# Side-Chain Replacements in a Minibinder against a COQ10 START Domain Protein

The target, Coenzyme Q-binding protein COQ10 START domain-containing protein from Pseudomonadota: MARTIIEAERVLPYAPEDLCRLVGDVRVYPEFVPFLKRMRIIKEEPREHGGWQGVAEADVGWQAIKVTFATSVRCEPAKGEVEVALVKGPLHSLNNRWWFRPHEGGGAHVRYWIAYEFKNPLLQGAISANKDKLASKIMEAFEREAKRRLA

The starting binder, a helical minibinder of 92 residues: DDFDFEDFLESPLLEVIKARRFLKMSSGGQPEISEKLEELIKEFVEVIKKMKNGEDPDEETSKVFKKLDEVMDEVEEDPKLYEELVKYLEEN

Backbone model:
Amino acid sequence: MARTIIEAERVLPYAPEDLCRLVGDVRVYPEFVPFLKRMRIIKEEPREHGGWQGVAEADVGWQAIKVTFATSVRCEPAKGEVEVALVKGPLHSLNNRWWFRPHEGGGAHVRYWIAYEFKNPLLQGAISANKDKLASKIMEAFEREAKRRLA
Amino acid sequence: DDFDFEDFLESPLLEVIKARRFLKMSSGGQPEISEKLEELIKEFVEVIKKMKNGEDPDEETSKVFKKLDEVMDEVEEDPKLYEELVKYLEEN
Repeated sequence: MARTIIEAERVLPYAPEDLCRLVGDVRVYPEFVPFLKRMRIIKEEPREHGGWQGVAEADVGWQAIKVTFATSVRCEPAKGEVEVALVKGPLHSLNNRWWFRPHEGGGAHVRYWIAYEFKNPLLQGAISANKDKLASKIMEAFEREAKRRLA
Repeated sequence: DDFDFEDFLESPLLEVIKARRFLKMSSGGQPEISEKLEELIKEFVEVIKKMKNGEDPDEETSKVFKKLDEVMDEVEEDPKLYEELVKYLEEN
């Protein structure tokens, strides 16, 4: 069964390392990321420049729809990279990557990529039918939080 | 605010309707699974109606998504039927 892939790119007027740290700061996601109800760090090892790697468990919910899954996370602000992979959950696969590169003229070129396949194909179809709206809502939340923290 | 949950629920309802259509077209049929999908469609419709009337049918919504998982577990017991259903859903 084919995975669904979502990609997005933005140029934002903030430093690549600052954006990378913001994306890696998963403990505060329930405060601003849509559908994210709870985030718990199970394992955390610090990395340079305020990065980290480990395992996080997320409760994603929308009204009565509730999904819990655990992911490995690697946040490396020195490289401008965040990488996420499924450890456990109701999916066949989940991979997510962020890149933050210096932009000519200042700020950062941000690239977002996520690929997923739910075990239930009806749920996969329903989520995928709304993927652009969901992706836009999530990206807008990160852009608003970046403005709030970094401007 | 421009993408709410009751609008989203039409998507899994549509997927269940597609799955029912596929099973009715299948040679030999799957009458027990088809009947469960019919019931699930009715339950999705009732949940959507309640939300449009200003209710918050949290428990009922959880039950329909649980049933959605259970029905797909039954389809997976026949790997060929499952593969064909997945293809149908992707194409329609």

The site combined a largely hydrophobic target patch around W62, Q63, A64 and I65 with the mostly helical target stretch from N120 to L134. The binder met it with an N-terminal loop and helices 1, 3 and 4. All structures and binding outcomes here were computed, and none was measured. Each mutant was made from, and compared with, the best design so far, called the baseline.

## 1. F5E + F8L

The F5E + F8L mutant looked like a large step backward in predicted binding. In binder helix 1, F5 had lain against target W62, Q63 and I65, and F8 against target W62, I65, A126 and I127. E5 only grazed target Q63. L8 touched target F35, W62 and Q63, with a backbone hydrogen bond to Q63, but no longer reached I65, A126 or I127.

Binder F3 picked up target F35 and K137, yet trading two aromatic rings for a charge and a smaller side chain probably left the hydrophobic surface poorly covered. The cost could not be divided between the replacements, and both were dropped.

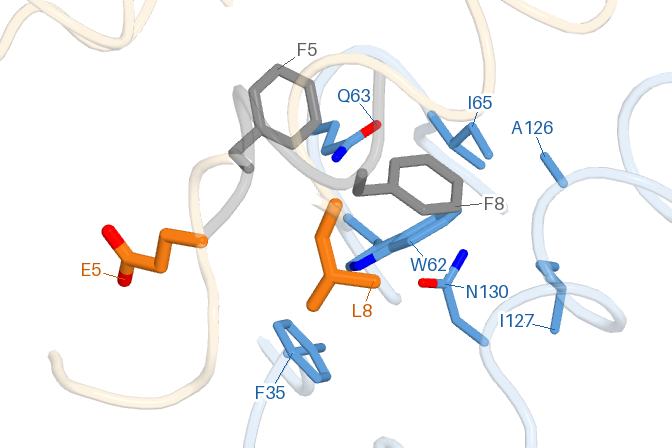
F5E + F8L near target F35, W62, Q63, I65, A126 and I127, with old side chains in gray, new ones in orange and target residues in blue. Here and below, any dashes link polar atoms that lie close in one sampled model; the discussion ignores those that don't recur across predictions.

## 2. M72A

All told, the M72A mutant was predicted to bind far more weakly. M72, in binder helix 3, had rested on target N120, P121 and L122, whereas the mutant could not be placed reliably on the target. Methionine's long, flexible side chain can mold itself to proline and leucine, and alanine was presumably too short to do so. M72 was retained.

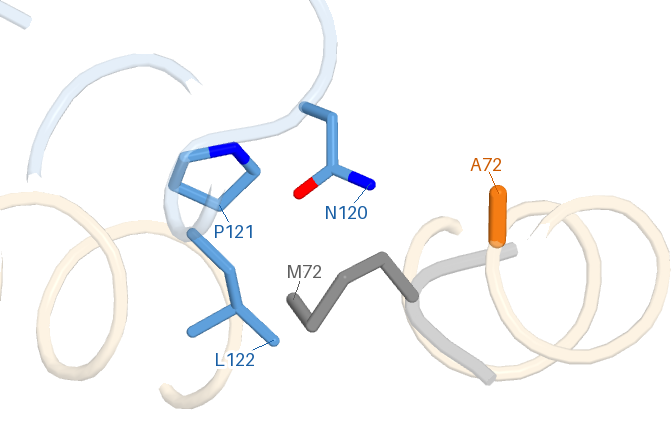
M72A laid onto the earlier design's pose, beside target N120, P121 and L122.

## 3. E90L

E90L rendered the binder much less potent in the prediction. E90, near the end of binder helix 4, had only brushed target M1 and A2, yet with leucine there the binding arrangement became uncertain. Such slight contacts did not explain so large a loss. The baseline kept E90.

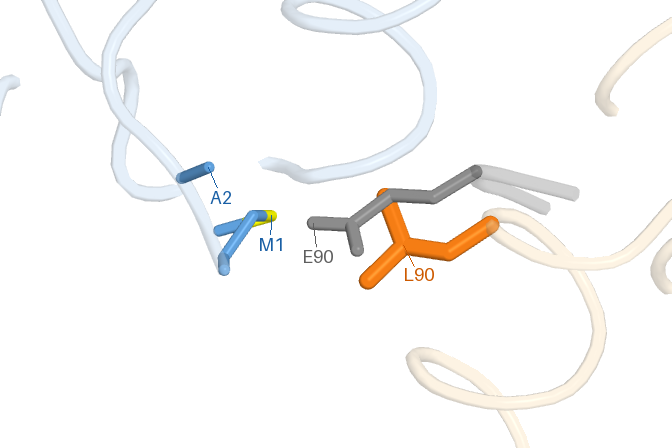
E90L near target M1 and A2.

## 4. M72E

M72E seemed to hurt predicted binding severely. The packing of binder M72 against target N120, P121 and L122 again gave way to a complex with no dependable arrangement. Glutamate has much of methionine's reach, but its carboxylate is costly to bury against nonpolar groups. Together with M72A, this suggested that the position needed both length and hydrophobicity. Methionine stayed.

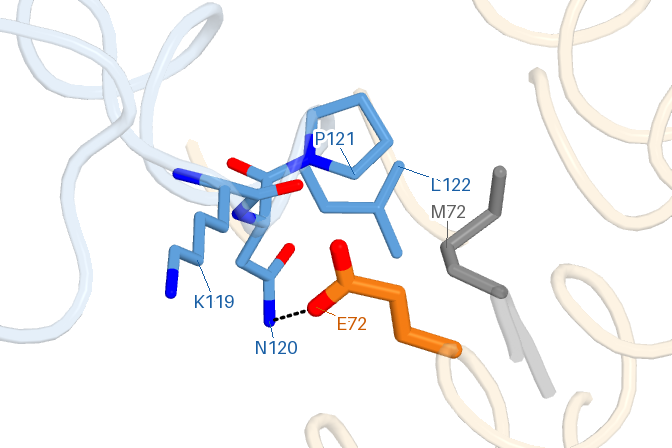
M72E near target K119, N120, P121 and L122.

## 5. P12V

The binder was changed by P12V, and predicted binding was enhanced. Proline and valine at this helix 1 position both touched target A126. Elsewhere, binder F65 gained target L123 and binder E90 settled against target M1, while binder M72 lost target N120.

Valine offers a compact nonpolar surface and, unlike proline, has a backbone NH. It may have let the helix seat better, although the unchanged local contact left this unproven. P12V entered the baseline.

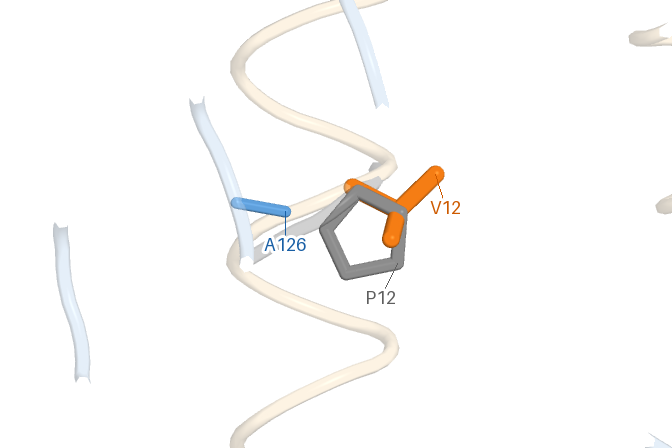
P12V beside target A126.

## 6. D69S

For the D69S mutant, predicted binding persisted essentially unchanged. D69, in binder helix 3, had hydrogen-bonded to target N120, while the shorter serine made no lasting contact. Binder M72 regained target N120 and binder Y82 formed a hydrogen bond to target H92, though binder E90 left target M1. The original bond was apparently either worth little or offset by these adjustments. D69 remained.

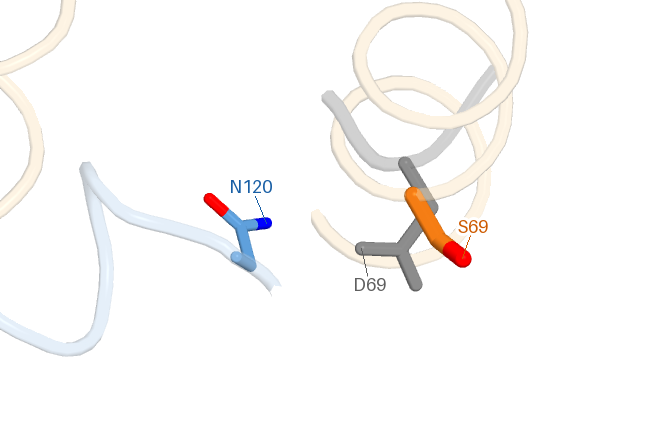
D69S near target N120.

## 7. L68S

The L68S mutant looked like an improvement in predicted binding. L68, in binder helix 3, had leaned on target L122. S68 instead formed a hydrogen bond to target N120, and binder L89 also lost its contact with target L122.

A small hydroxyl-bearing side chain suits an asparagine amide, and removing leucine may also have relieved crowding. Giving up hydrophobic contact was thus not always costly. L68S joined P12V in the baseline.

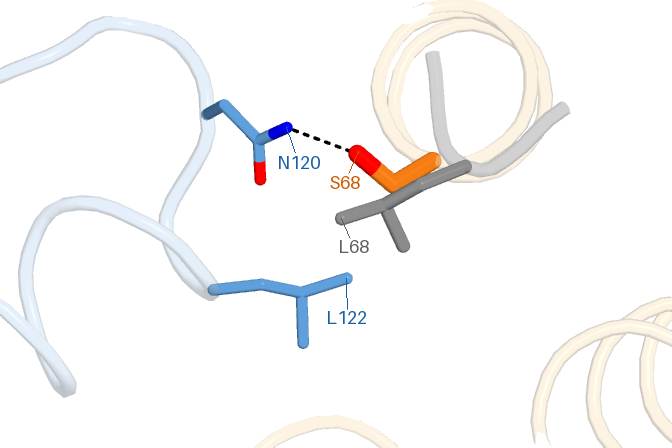
L68S beside target N120 and L122.

## 8. S11I + F65K

Overall, the S11I + F65K mutant was expected to bind more weakly. In binder helix 1, I11 kept serine's contact with target A126 but could not make its hydrogen bond to target N130. In helix 3, F65 had covered target I65 and L123, whereas K65 scarcely reached target A64 and K66.

Binder F3 and F5 also shifted toward target F35, with F3 leaving target W62 and F5 leaving target Q63 and I65. Replacing a ring between two aliphatic side chains with a charge was a plausible cause of the decline, but the lost hydrogen bond could have contributed. Neither replacement was kept.

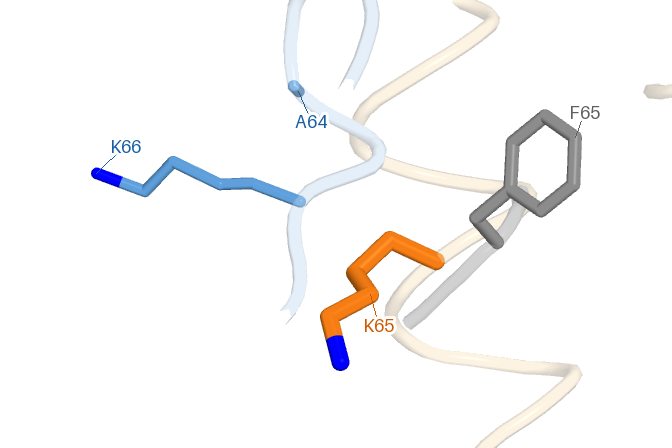
F65K near target A64 and K66, with the old binder laid onto the new pose.

## 9. R20L + D58S

R20L + D58S made the binder more potent in the prediction. R20, in binder helix 1, had lacked a consistent partner, while L20 met target L122. In helix 3, D58 had touched target A64 and hydrogen-bonded to its backbone. S58 preserved both interactions and also nestled against target W62, Q63 and I65.

The binder shifted on the target: its F3 and F5 gained target F35, and F3 exchanged target W62, N130 and L134 for K137. Leucine plausibly supplied a matching nonpolar partner, and the small, neutral serine may have allowed a closer approach. Neither was tested alone, and both entered the baseline.

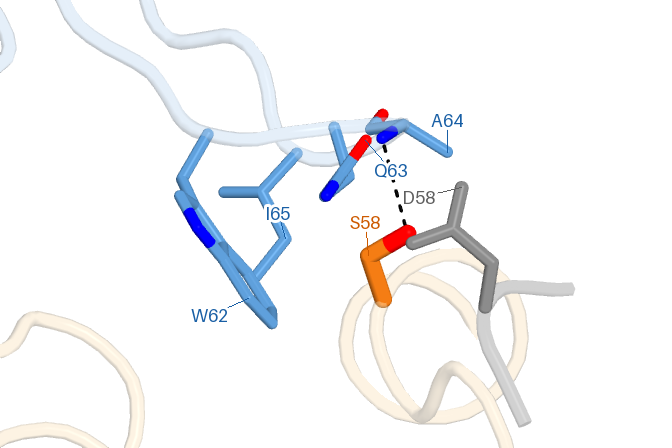
D58S beside target W62, Q63, A64 and I65.

## 10. E6I

E6I seemed neutral for predicted binding. Glutamate and isoleucine at this binder helix 1 position both lay against target W62, and binder S62 gained a hydrogen bond to the backbone of target A64. Glutamate's methylene groups may already have provided what packing the ring could use. The baseline stood.

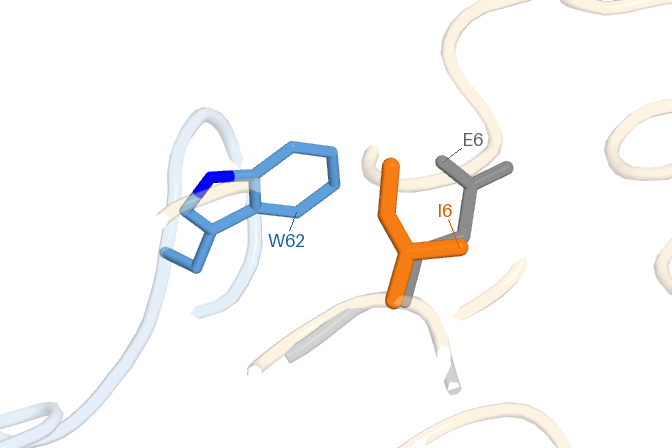
E6I beside target W62.

## 11. S11D + D56N

The binder was changed by S11D + D56N, with no net effect on computed binding. Binder S11 by now barely reached target N130, whereas D11 formed a salt bridge with target K133. In the loop before binder helix 3, D56 had touched target Q63, and N56 hydrogen-bonded to it.

Binder D1 also paired with target K137, and binder S62 bonded to the target A64 backbone, while binder S58 lost target Q63. Surface polar interactions compete with water, which may explain why they brought no gain. Neither replacement was adopted.

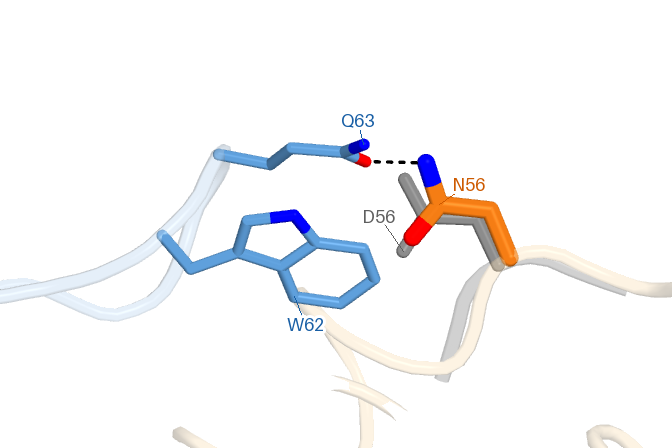
D56N near target W62 and Q63.

## 12. E6I + E39N

For the E6I + E39N mutant, predicted binding stayed about the same. Binder I6 again took over glutamate's contact with target W62, and the bond from binder S62 to the target A64 backbone reappeared. Position 39, in binder helix 2, had no regular contact with the target as either residue, consistent with a result like that of E6I alone. The baseline was unchanged.

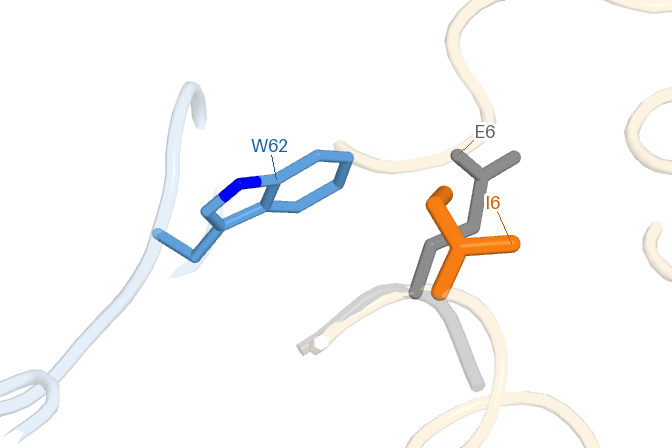
E6I beside target W62 in the E6I + E39N mutant.

## 13. M51L + D56N

The M51L + D56N mutant looked like a wash in the prediction. Neither methionine nor leucine at position 51, in binder helix 2, engaged the target steadily. Binder N56 again turned aspartate's contact with target Q63 into a hydrogen bond. That bond had now appeared in two mutants without evident benefit, and both replacements were set aside.

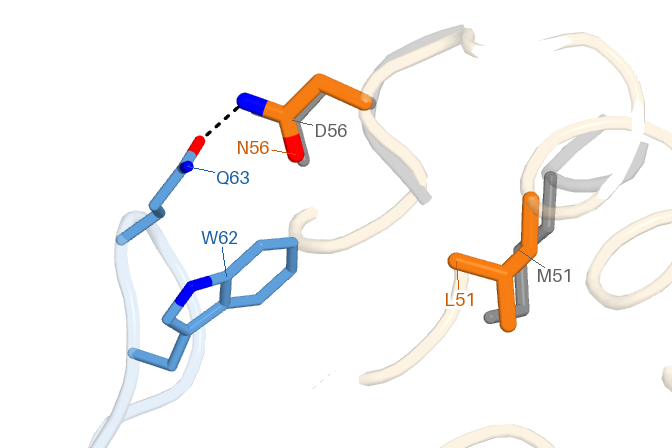
M51L + D56N, with target W62 and Q63.

## 14. V12Y

All told, the V12Y mutant was predicted to bind far more weakly. Binder V12 had touched target A126 alone, while Y12 spread across target L123, A126 and I127. However, binder F8 lost target I127 and binder F65 lost target L123.

The bulky ring apparently displaced its neighbors from surfaces they already covered. Of the three residues tried here, valine seemed to fit best, being compact without proline's backbone constraint. V12 was retained.

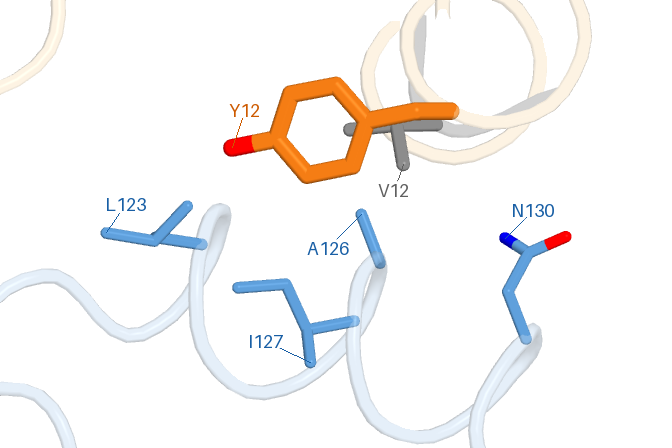
V12Y among target L123, A126, I127 and N130.

## 15. V86I

V86I left the binder neither more nor less potent in the prediction. In binder helix 4, V86 had skimmed target M1, and the slightly larger isoleucine made fuller contact. Binder Y82 meanwhile lost target P121, so one small packing gain may have canceled one small loss. V86 stayed.

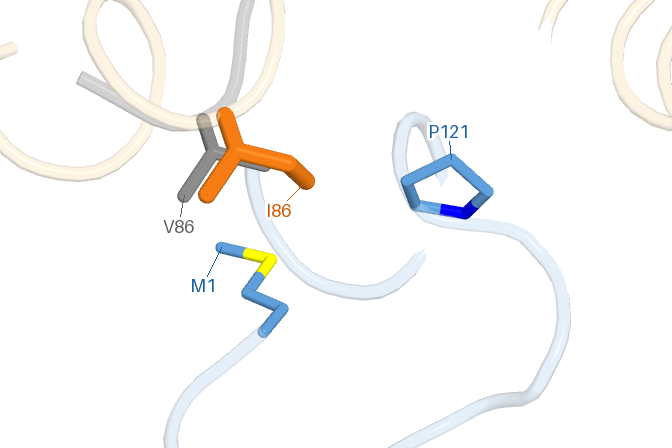
V86I near target M1 and P121.

## What the target wants from a binder

The best design carried P12V, R20L, D58S and L68S. It was predicted to bind far better than the starting binder, with a confidently modelled interface.

Its sequence: DDFDFEDFLESVLLEVIKALRFLKMSSGGQPEISEKLEELIKEFVEVIKKMKNGEDPSEETSKVFKKSDEVMDEVEEDPKLYEELVKYLEEN

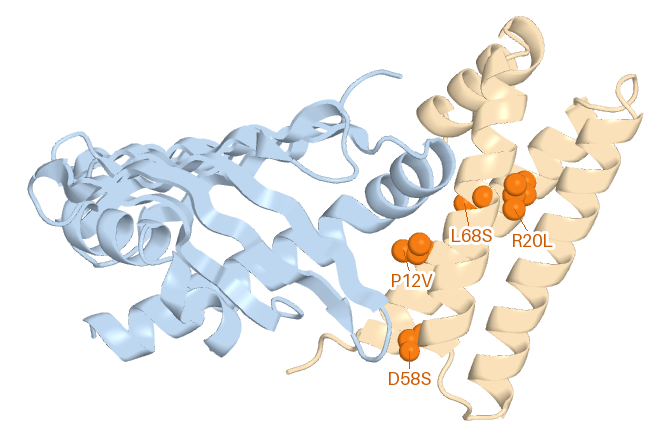
The whole final complex, with the target in pale blue, the binder in pale orange and side chains that differ from the start as orange spheres.

The predictions favored hydrophobic cover on both parts of the site. Binder F3, F5 and F8 together spanned target F35, W62, I65, I127 and L134, and binder F65 covered target L123. Mutants that placed a charge at binder position 5 or 65 fared worse, though each carried a second replacement. Target P121 and L122 called for a long nonpolar side chain at binder position 72, supported by binder L20, Y82, L85 and L89.

Elsewhere, the predictions favored small side chains: valine at binder position 12 against target A126, serine at 68 bonding to target N120, and serine at 58, tested only with L20, bonding to the target A64 backbone. They argued against a bulky ring at 12, alanine or glutamate at 72 and, for unclear reasons, leucine at 90. Extra surface salt bridges and hydrogen bonds, or added hydrophobicity at binder positions 6 and 86, brought no predicted advantage.